# Edits to a minibinder against a transglycosylase SLT domain-containing protein

The target is a transglycosylase SLT domain-containing protein from Cyanophyceae.

Target sequence: MRLLLGGMIVSLGLWTLPVQAQQVTNTQVGALVEALRLAAPKTGKTNDGLYSEWQITPGIIPSWSKQCIGKELTPQELEASPAKAREIVSCIARRELQKQYVAGNRNETTAVRRTACWWMTGNASGCNSGATATYVQRVVEFYQQQSAKKPVEPVSTSSNYRPQIPKN

Starting binder: NREEEENGAALFRYFRLNVLQAVEAAKKGDPGAREEIERLIEEAERKHEEYPKYVSEEFVKFLRDALEAAL

Predicted structure:
Amino acid sequence: MRLLLGGMIVSLGLWTLPVQAQQVTNTQVGALVEALRLAAPKTGKTNDGLYSEWQITPGIIPSWSKQCIGKELTPQELEASPAKAREIVSCIARRELQKQYVAGNRNETTAVRRTACWWMTGNASGCNSGATATYVQRVVEFYQQQSAKKPVEPVSTSSNYRPQIPKN
Amino acid sequence: NREEEENGAALFRYFRLNVLQAVEAAKKGDPGAREEIERLIEEAERKHEEYPKYVSEEFVKFLRDALEAAL
């Protein structure tokens, strides 16, 4: 009877982290953040009670800013800083997109739909008709457009976006 | 608690979205649109009474002004 040393198999990457569900990427989060900005319902009016280009509810601003940038902002401070608004929205969008990616059976478009639904309604489901379905579809369309931007090279290192005029 | 705050914030956006859509429908002559706007505003007023932190008086005023603009 031979004792064969069976197994010197080095288990490389036995980290079958179950489905080490790929974390959503910076590119995906960035595309979603831009989609949320572009899909924000336009009124043509100022003073609609929402803040920044992402139309953030004033009551959540202190909590989200504390969570995402370590400092509570007022609604007026958020309105005055598009860069901080984008940072905060990116932080929240990353959390939710990852959550909905897992919940949506790891389908990217499903994750975007569910995140947009949550962004507008507080629930990731139920946006199948009416105004919320239309909104979610717009977000998906913008997301896909942003994702189709495949810079073979950087688009520009000197972004010339202008801050929005602060709103009261 | 964070979940409650985020749900409250979403109520605000949800009402705004639906009223804005209904105002556009009213401008196009959709026969049910004005009643839907009025229903949504009444609901927002009720939510303001129940949850003033999440549905502000300023927001309810914005919704009413949107209805007047549709007239």
């Amino acid at each position: 009877m031979r004792l064969l040393l069976g197994g010197m198999i080095v288990s490389l990457g036995l980290w079958t982290l179950p489905v080490q569900a790929q974390q959503v990427t910076n590119t995906q989060v960035g595309a979603l953040v831009e989609a949320l900005r572009l899909a924000a319902p336009k009124t043509g009016k100022t003073n609609d009670g929402l803040y920044s280009e992402w139309q953030i509810t004033p009551g959540i601003i202190p909590s989200w800013s504390k969570q995402c940038i370590g400092k509570e902002l007022t609604p007026q401070e958020l309105e005055a800083s598009p860069a901080k608004a984008r940072e905060i929205v990116s932080c929240i969008a990353r959390r939710e997109l990852q959550k909905q990616y897992v919940a949506g059976n790891r389908n990217e478009t499903t994750a975007v739909r569910r995140t947009a639904c949550w962004w507008m309604t507080g629930n990731a489901s139920g946006c199948n008709s009416g105004a919320t379905a239309t909104y979610v579809q717009r977000v998906v369309e913008f997301y896909q457009q942003q994702s189709a931007k495949k810079p073979v090279e950087p688009v520009s290192t000197s972004s010339n976006y202008r801050p929005q005029i602060p709103k009261n | 608690n964070r979940e409650e705050e985020e749900n409250g914030a979403a109520l605000f956006r949800y009402f705004r979205l639906n009223v804005l859509q209904a105002v556009e429908a009213a401008k196009k002559g959709d026969p049910g649109a004005r009643e839907e706007i009025e229903r949504l505003i009444e609901e927002a007023e009720r939510k303001h009474e129940e949850y003033p932190k999440y549905v502000s008086e300023e927001f309810v005023k914005f919704l009413r002004d949107a209805l007047e603009a549709a007239l």

Every structure and binding outcome here comes from prediction, not measurement.

Variant 1. The edits p.Arg2Lys/p.Arg13Glu both fall in the binder's first helix. Binder Arg2 hydrogen-bonds to target Gln67 and lies near the like-charged target Arg95, while binder Arg13 hydrogen-bonds to the backbone of target Trp119. This form is predicted to grip the target far less tightly than the starting design, which remains the baseline. No reliable pose emerges. Glutamate's inability to donate a hydrogen bond to a backbone carbonyl is a plausible cause, though the two edits are not separated.

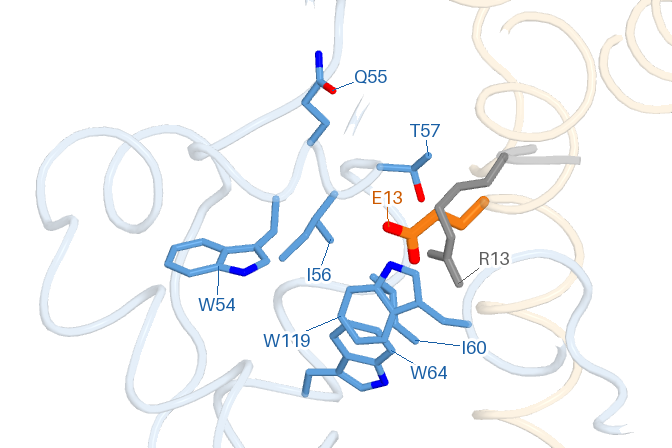
The p.Arg13Glu site, with the old side chain in gray, the new one in orange, and target residues including Gln55 and Trp119 in blue. Each close-up shows one of several predicted models, with close polar atoms joined by dashes; the discussion ignores those that don't recur across predictions.

Variant 2. In p.Asn18Gln, a first-helix residue that only grazes target Ala131 becomes one carbon longer. Versus the baseline, it is predicted to bind about equally well, and it is not kept. Binder Gln18 makes no lasting target contact, which suggests a peripheral position.

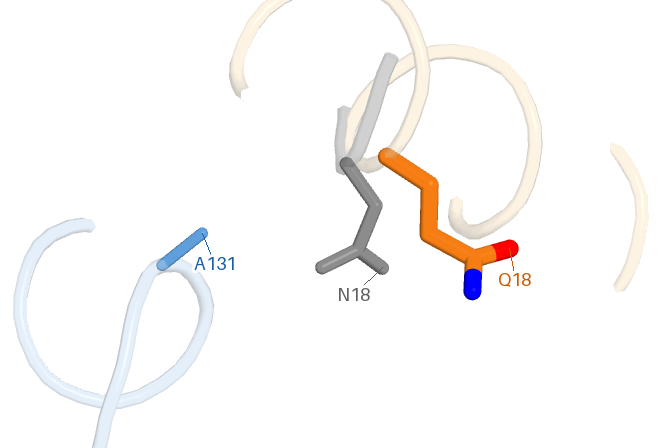
The p.Asn18Gln site beside target Ala131.

Variant 3. The pair p.Arg2His/p.Ala9Ile replaces the arginine bonded to target Gln67 and a first-helix alanine. That alanine rests against target Thr57 and Ile60, and its backbone hydrogen-bonds to the threonine. In this binder, the pair greatly impairs predicted binding and is dropped. The binder cannot be placed with confidence. Branched isoleucine may crowd a spot where the helix runs close to the target, although binder His2 could also contribute.

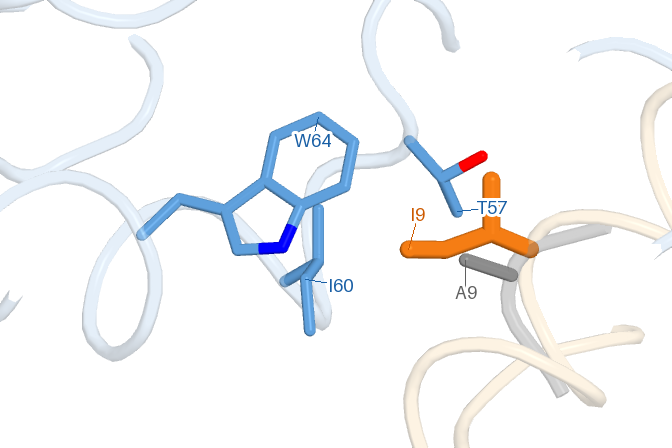
The p.Ala9Ile site with target Thr57, Ile60 and Trp64.

Variant 4. Next comes p.Glu5Met/p.Leu17Gly, again in the first helix. Binder Glu5 hydrogen-bonds to target Ser63, and binder Leu17 nestles among target Pro41, Met120, Ala131, Thr132 and Tyr135. The calculations indicate that the pair strongly disfavors complex formation, so the baseline stands. Without a dependable pose the cause is uncertain, but glycine would both empty a largely nonpolar pocket and make the helix more flexible.

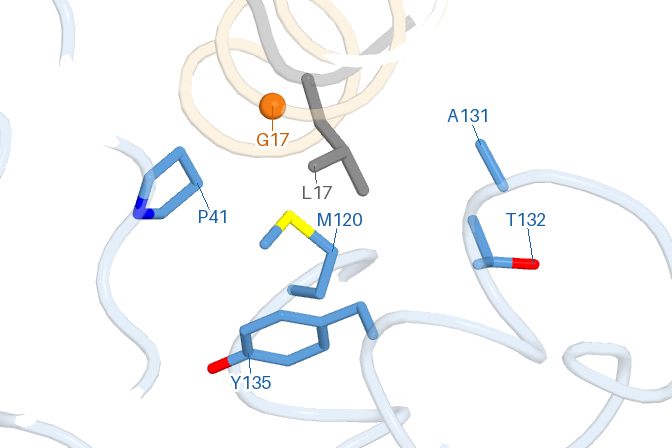
The p.Leu17Gly site among target Pro41, Met120, Ala131, Thr132 and Tyr135.

Variant 5. The single edit p.Leu17Asp puts a carboxylate in place of the leucine in that same pocket. Compared with the baseline, its predicted binding is judged far worse, and leucine stays. No convincing bound arrangement is found. Burying a charge means stripping away its water, a cost this pocket probably cannot repay.

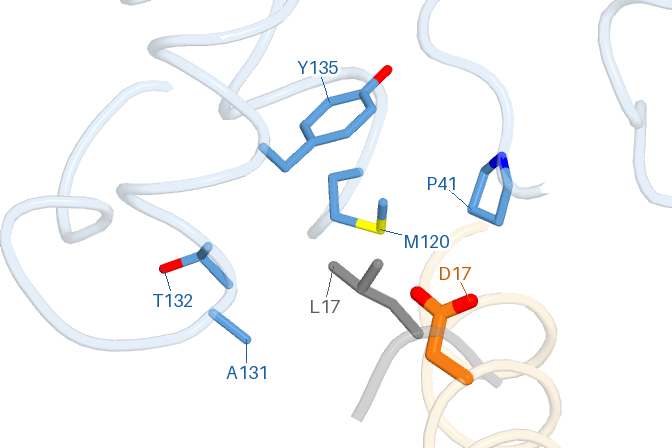
The p.Leu17Asp site with target residues including Pro41, Met120 and Tyr135.

Variant 6. The edits p.Glu5Tyr/p.Glu6Ile replace neighboring glutamates. Binder Glu5 bonds to target Ser63, while binder Glu6 lies against target Ile60, Trp64 and Trp118, hydrogen-bonds to that Trp64 and forms a salt bridge with target Arg95. This form is expected to hold the target much less tightly and is set aside. Its placement is unresolved. Isoleucine can supply neither polar bond of binder Glu6, a likely cost, though the tyrosine may add to it.

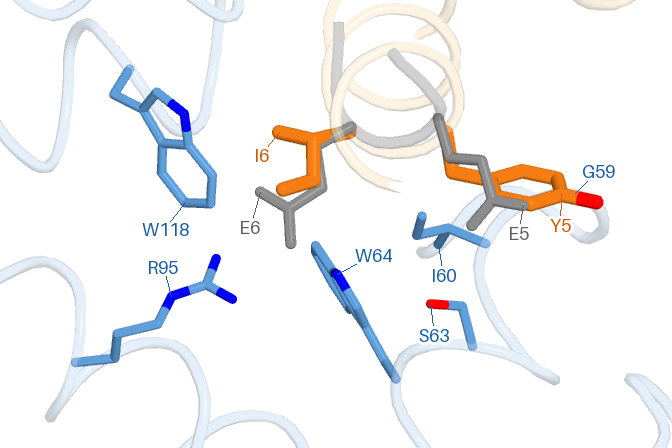
The p.Glu5Tyr/p.Glu6Ile sites near target Ser63, Trp64, Arg95 and Trp118.

Variant 7. The pair p.Ala9Ser/p.Asn18Tyr alters the alanine against target Thr57 and Ile60 and the asparagine skimming target Ala131. It binds about as well as the baseline in the prediction and is not carried forward. Binder Ser9 keeps both neighbors and hydrogen-bonds to target Thr57, binder Tyr18 leans on target Ala131, and binder Asp65 gains a salt bridge to target Lys45. Serine seems small enough for this spot, but the added contacts bring no net benefit.

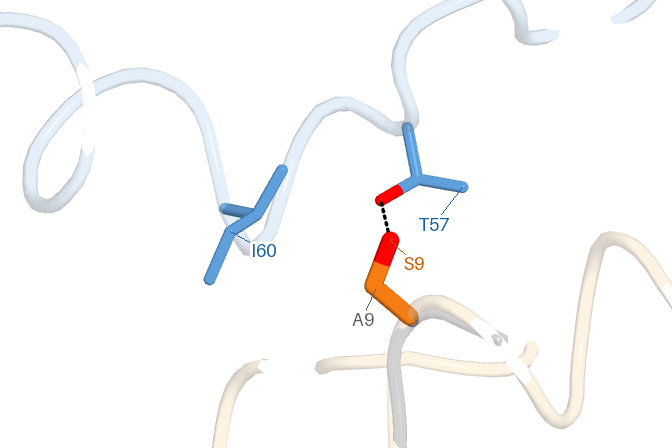
The p.Ala9Ser site beside target Thr57 and Ile60.

Variant 8. Both edits in p.Phe12Arg/p.Val19Ala lie in the first helix. Binder Phe12 covers target loop residues Leu50 and Thr57, whereas binder Val19 has no stable target contact. Introduced together, the edits greatly improve predicted binding, and this variant becomes the baseline. Binder Arg12 lies along target Thr57, and binder Ala19 stays out of contact. Binder Asn7, Arg13 and Tyr54 gain packing against target Gly122, Trp119 and Thr57, respectively, while the bond to target Ser63 disappears. A flexible, polar side chain may suit this loop surface better than a rigid ring, but neither edit can be credited alone.

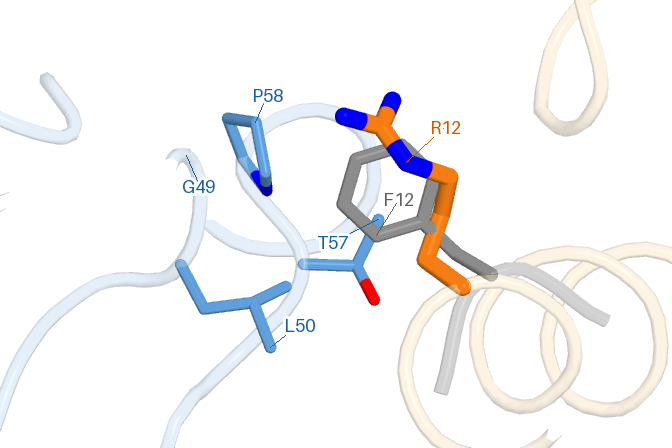
The p.Phe12Arg site with target Gly49, Leu50, Thr57 and Pro58.

Variant 9. The edit p.Glu6Val changes only the glutamate that touches target Trp64 and Trp118, hydrogen-bonds to the former and pairs with target Arg95. Calculations indicate that it strongly disfavors the complex, so glutamate is retained. No trustworthy pose results. Together with the earlier isoleucine, this suggests that a branched nonpolar residue cannot replace the carboxylate's bonds. Both are also less suited to a helix.

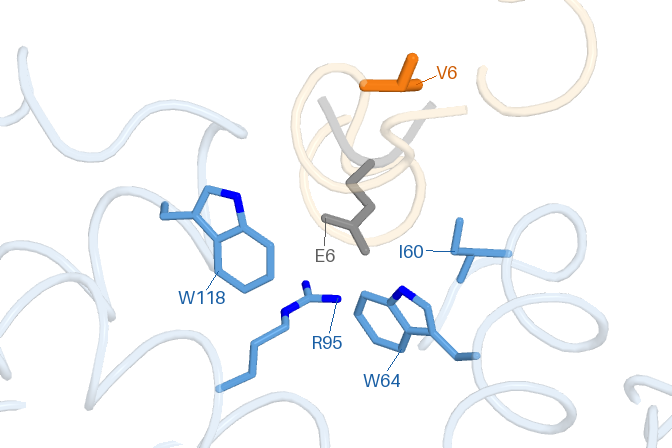
The p.Glu6Val site with target Ile60, Trp64, Arg95 and Trp118.

Variant 10. With p.Gln21Ala, a first-helix glutamine resting on target Ala131 is cut back to a methyl group. Against the baseline, its computed binding is judged far better, making this the new baseline. Binder Ala21 only brushes target Ala131, and binder Arg2 now lies against target Arg95. These contacts do not readily explain the gain. Alanine may steady the helix or avoid the cost of immobilizing a long polar side chain.

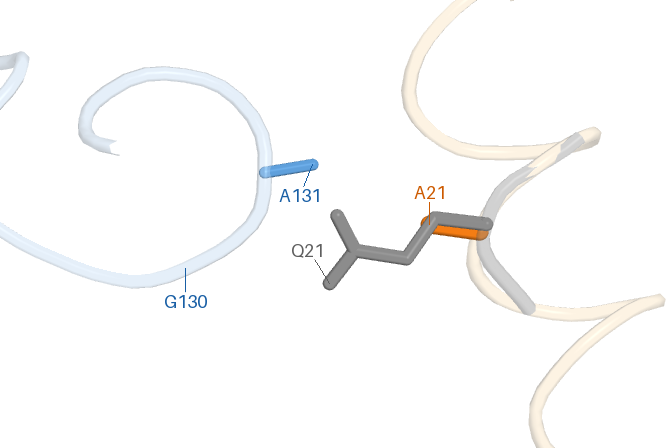
The p.Gln21Ala site beside target Gly130 and Ala131.

Variant 11. The pair p.Ala10Ile/p.Arg12His changes a first-helix alanine touching target Thr121 and the arginine on target Thr57. This form is modelled as gripping far less tightly and is not kept. Binder Ile10 reaches target Trp118, Met120, Thr121 and Gly122, and binder His12 still meets target Thr57. However, binder Tyr14 and Tyr54 lose their packing against target Thr132 and Thr57, respectively. Isoleucine may act as a wedge despite touching more of the target, or the loss of arginine may matter.

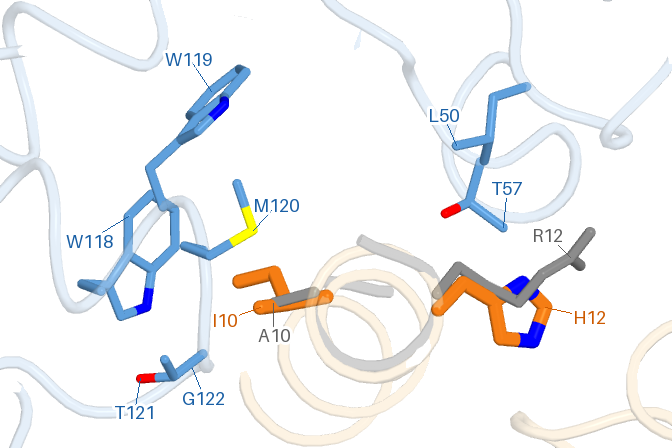
The p.Ala10Ile/p.Arg12His sites with target residues including Thr57, Trp118 and Thr121.

Variant 12. In p.Arg12Asn/p.Asn18Leu, the arginine on target Thr57 changes along with an asparagine lightly touching target Ala131 and Thr132. Versus the baseline, the pair is predicted to bind worse, and it is dropped. Binder Asn12 meets target Leu50 and hydrogen-bonds to target Thr57, binder Leu18 grazes target Ala131, and binder Leu17 loses contact with target Pro41. Since binder position 18 tolerates other residues, shortening the arginine is the likelier cause, though it is not isolated.

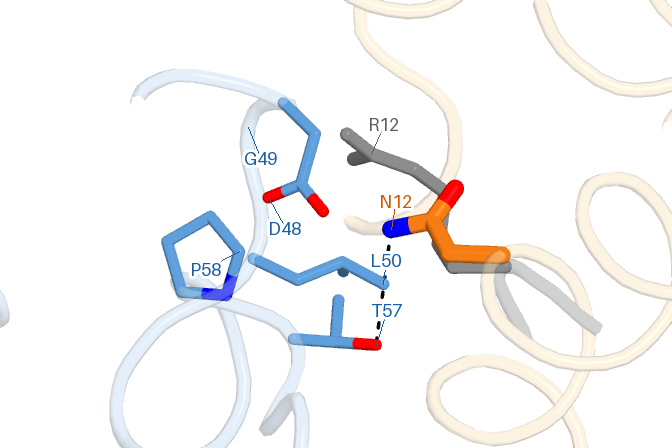
The p.Arg12Asn site near target Leu50, Thr57 and Pro58.

Variant 13. The edits p.Asn7Arg/p.Arg16His both sit in the first helix. Binder Asn7 touches target Gly122, while binder Arg16 forms a salt bridge with target Asp48 and hydrogen-bonds to target Gln55 and the backbone of target Pro41. In this binder, they severely impair modelled binding, and the baseline holds. The pose shifts, with binder Arg7 bonding to target Asn123 and the backbone of target Gly122. Binder His16 touches target Leu50 and bonds to the backbone of target Asp48, but the salt bridge is gone. Shorter, mostly neutral histidine probably cannot reproduce arginine's network.

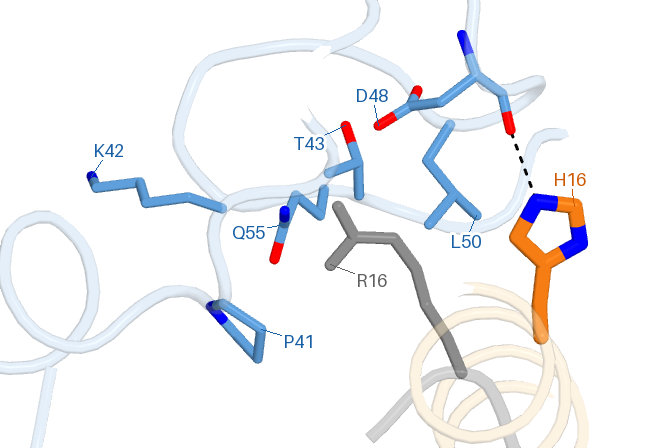
The p.Arg16His site near target Pro41, Asp48, Leu50 and Gln55.

Variant 14. The edit p.Leu20Tyr enlarges a first-helix residue lying on target Thr43. Calculations indicate that it is roughly neutral toward complex formation, so leucine stays. Binder Tyr20 rests on the same threonine, suggesting room for a ring but little reward for one.

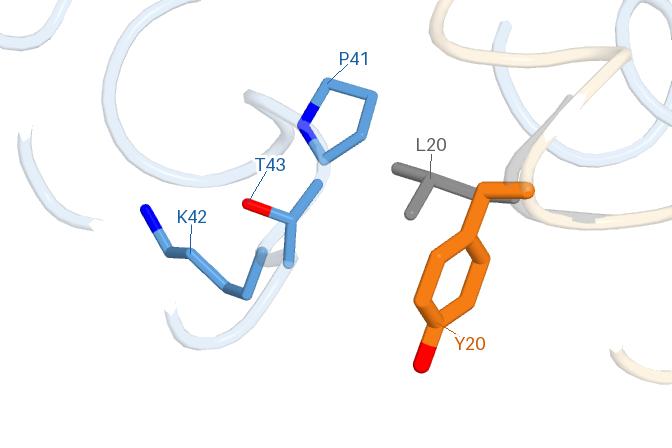
The p.Leu20Tyr site beside target Pro41, Lys42 and Thr43.

Variant 15. The pair p.Asn7Leu/p.Arg16Met puts nonpolar residues in place of the asparagine on target Gly122 and the arginine linking target Pro41, Asp48 and Gln55. Its predicted binding is judged far worse than the baseline's, and neither edit is kept. Binder Leu7 scarcely reaches target Thr121 and Gly122, while binder Met16 settles against target Thr43. Methionine offers length without arginine's charge or hydrogen-bond donors, which probably accounts for part of the loss.

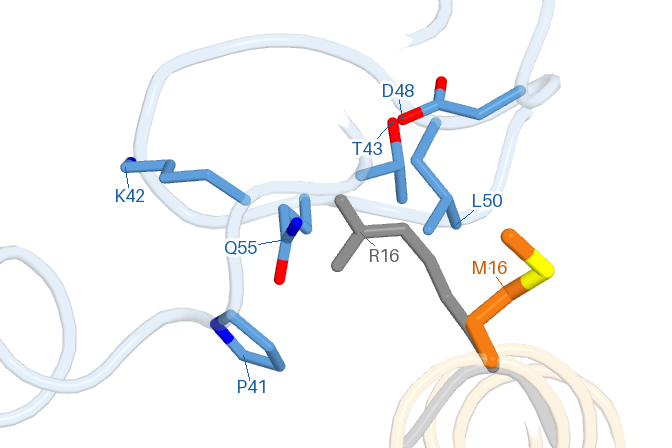
The p.Arg16Met site near target Pro41, Thr43, Asp48 and Gln55.

Variant 16. On its own, p.Arg16Ala truncates the arginine bonded to target Pro41, Asp48 and Gln55. This form is predicted to grip much less tightly, leaving the baseline unchanged. Binder Ala16 makes only glancing contact with target Leu50. With no accompanying edit, the result supports the inference that losing arginine's polar network also hurts the histidine and methionine variants.

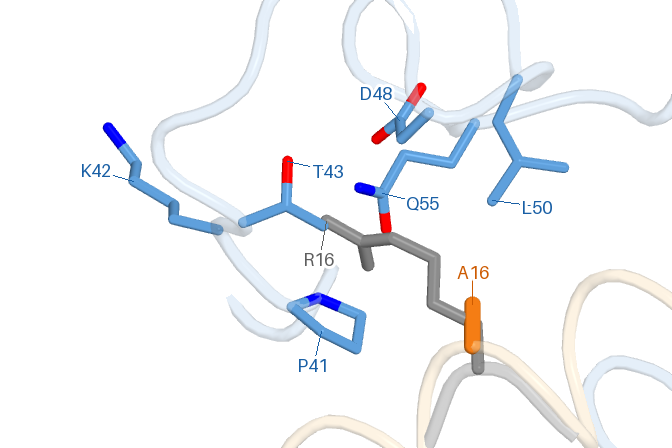
The p.Arg16Ala site with target residues including Asp48, Leu50 and Gln55.

Variant 17. The edit p.Arg13Val replaces an arginine that lies against target Trp119 and Met120 and hydrogen-bonds to the backbones of target Gln55 and Trp119. Relative to the baseline, it is computed to bind far worse and is discarded. No pose can be trusted. Like glutamate earlier, valine lacks both the reach and the donors that these backbone groups appear to need.

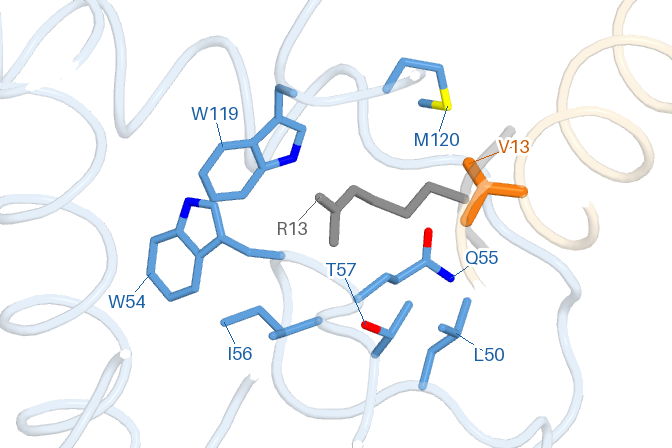
The p.Arg13Val site near target Gln55, Trp119 and Met120.

Variant 18. The pair p.Asn7Lys/p.Ser56Thr changes the asparagine on target Gly122 and a binder loop serine with no persistent target contact. Together the edits improve predicted binding, and both enter the baseline. Binder Lys7 still touches target Gly122, and binder Thr56 remains out of contact. Binder Arg12 gains packing against target Leu50 and Pro58, as does binder Arg13 against target Gln55. Lysine favors helices more than asparagine does and may help seat these arginines, but the edits' separate effects are unknown.

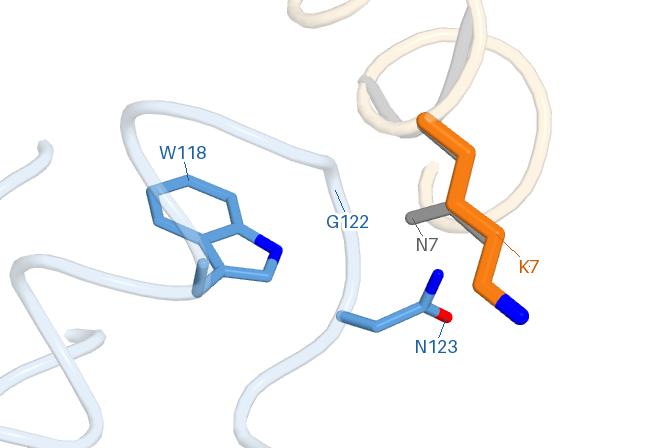
The p.Asn7Lys site with target Trp118, Gly122 and Asn123.

The best design overall carries p.Asn7Lys/p.Phe12Arg/p.Val19Ala/p.Gln21Ala/p.Ser56Thr. It is predicted to bind far better than the start, and its interface is modelled with confidence.

Final binder: NREEEEKGAALRRYFRLNALAAVEAAKKGDPGAREEIERLIEEAERKHEEYPKYVTEEFVKFLRDALEAAL

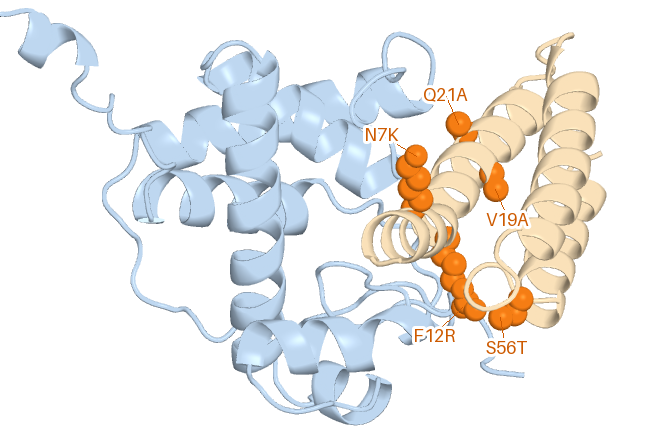
The whole final complex, with the target in pale blue, the binder in pale orange and side chains that differ from the start as orange spheres.

Against this target, the predictions favor a binder helix anchored by Glu6, Arg13, Arg16 and Leu17, each supported by a single-edit variant. Binder position 6 calls for a carboxylate that engages target Trp64 and Arg95. Positions 13 and 16 call for long, positively charged hydrogen-bond donors, the first reaching the backbones of target Gln55 and Trp119, the second target Asp48 and the backbone of target Pro41. Position 17 calls for a hydrophobic side chain in the pocket around target Met120 and Tyr135.

Around these anchors, the predictions favor alanine at binder position 21. On the weaker evidence of paired edits, they also favor small residues at 9 and 10, arginine at 12 together with alanine at 19, and lysine at 7 together with threonine at 56. Binder positions 18 and 20 appear tolerant but offer little gain. The changes to avoid are removing the anchors' charges, emptying or charging the leucine pocket, and probably adding bulk where the helix runs close to the target, even when that bulk makes new contacts.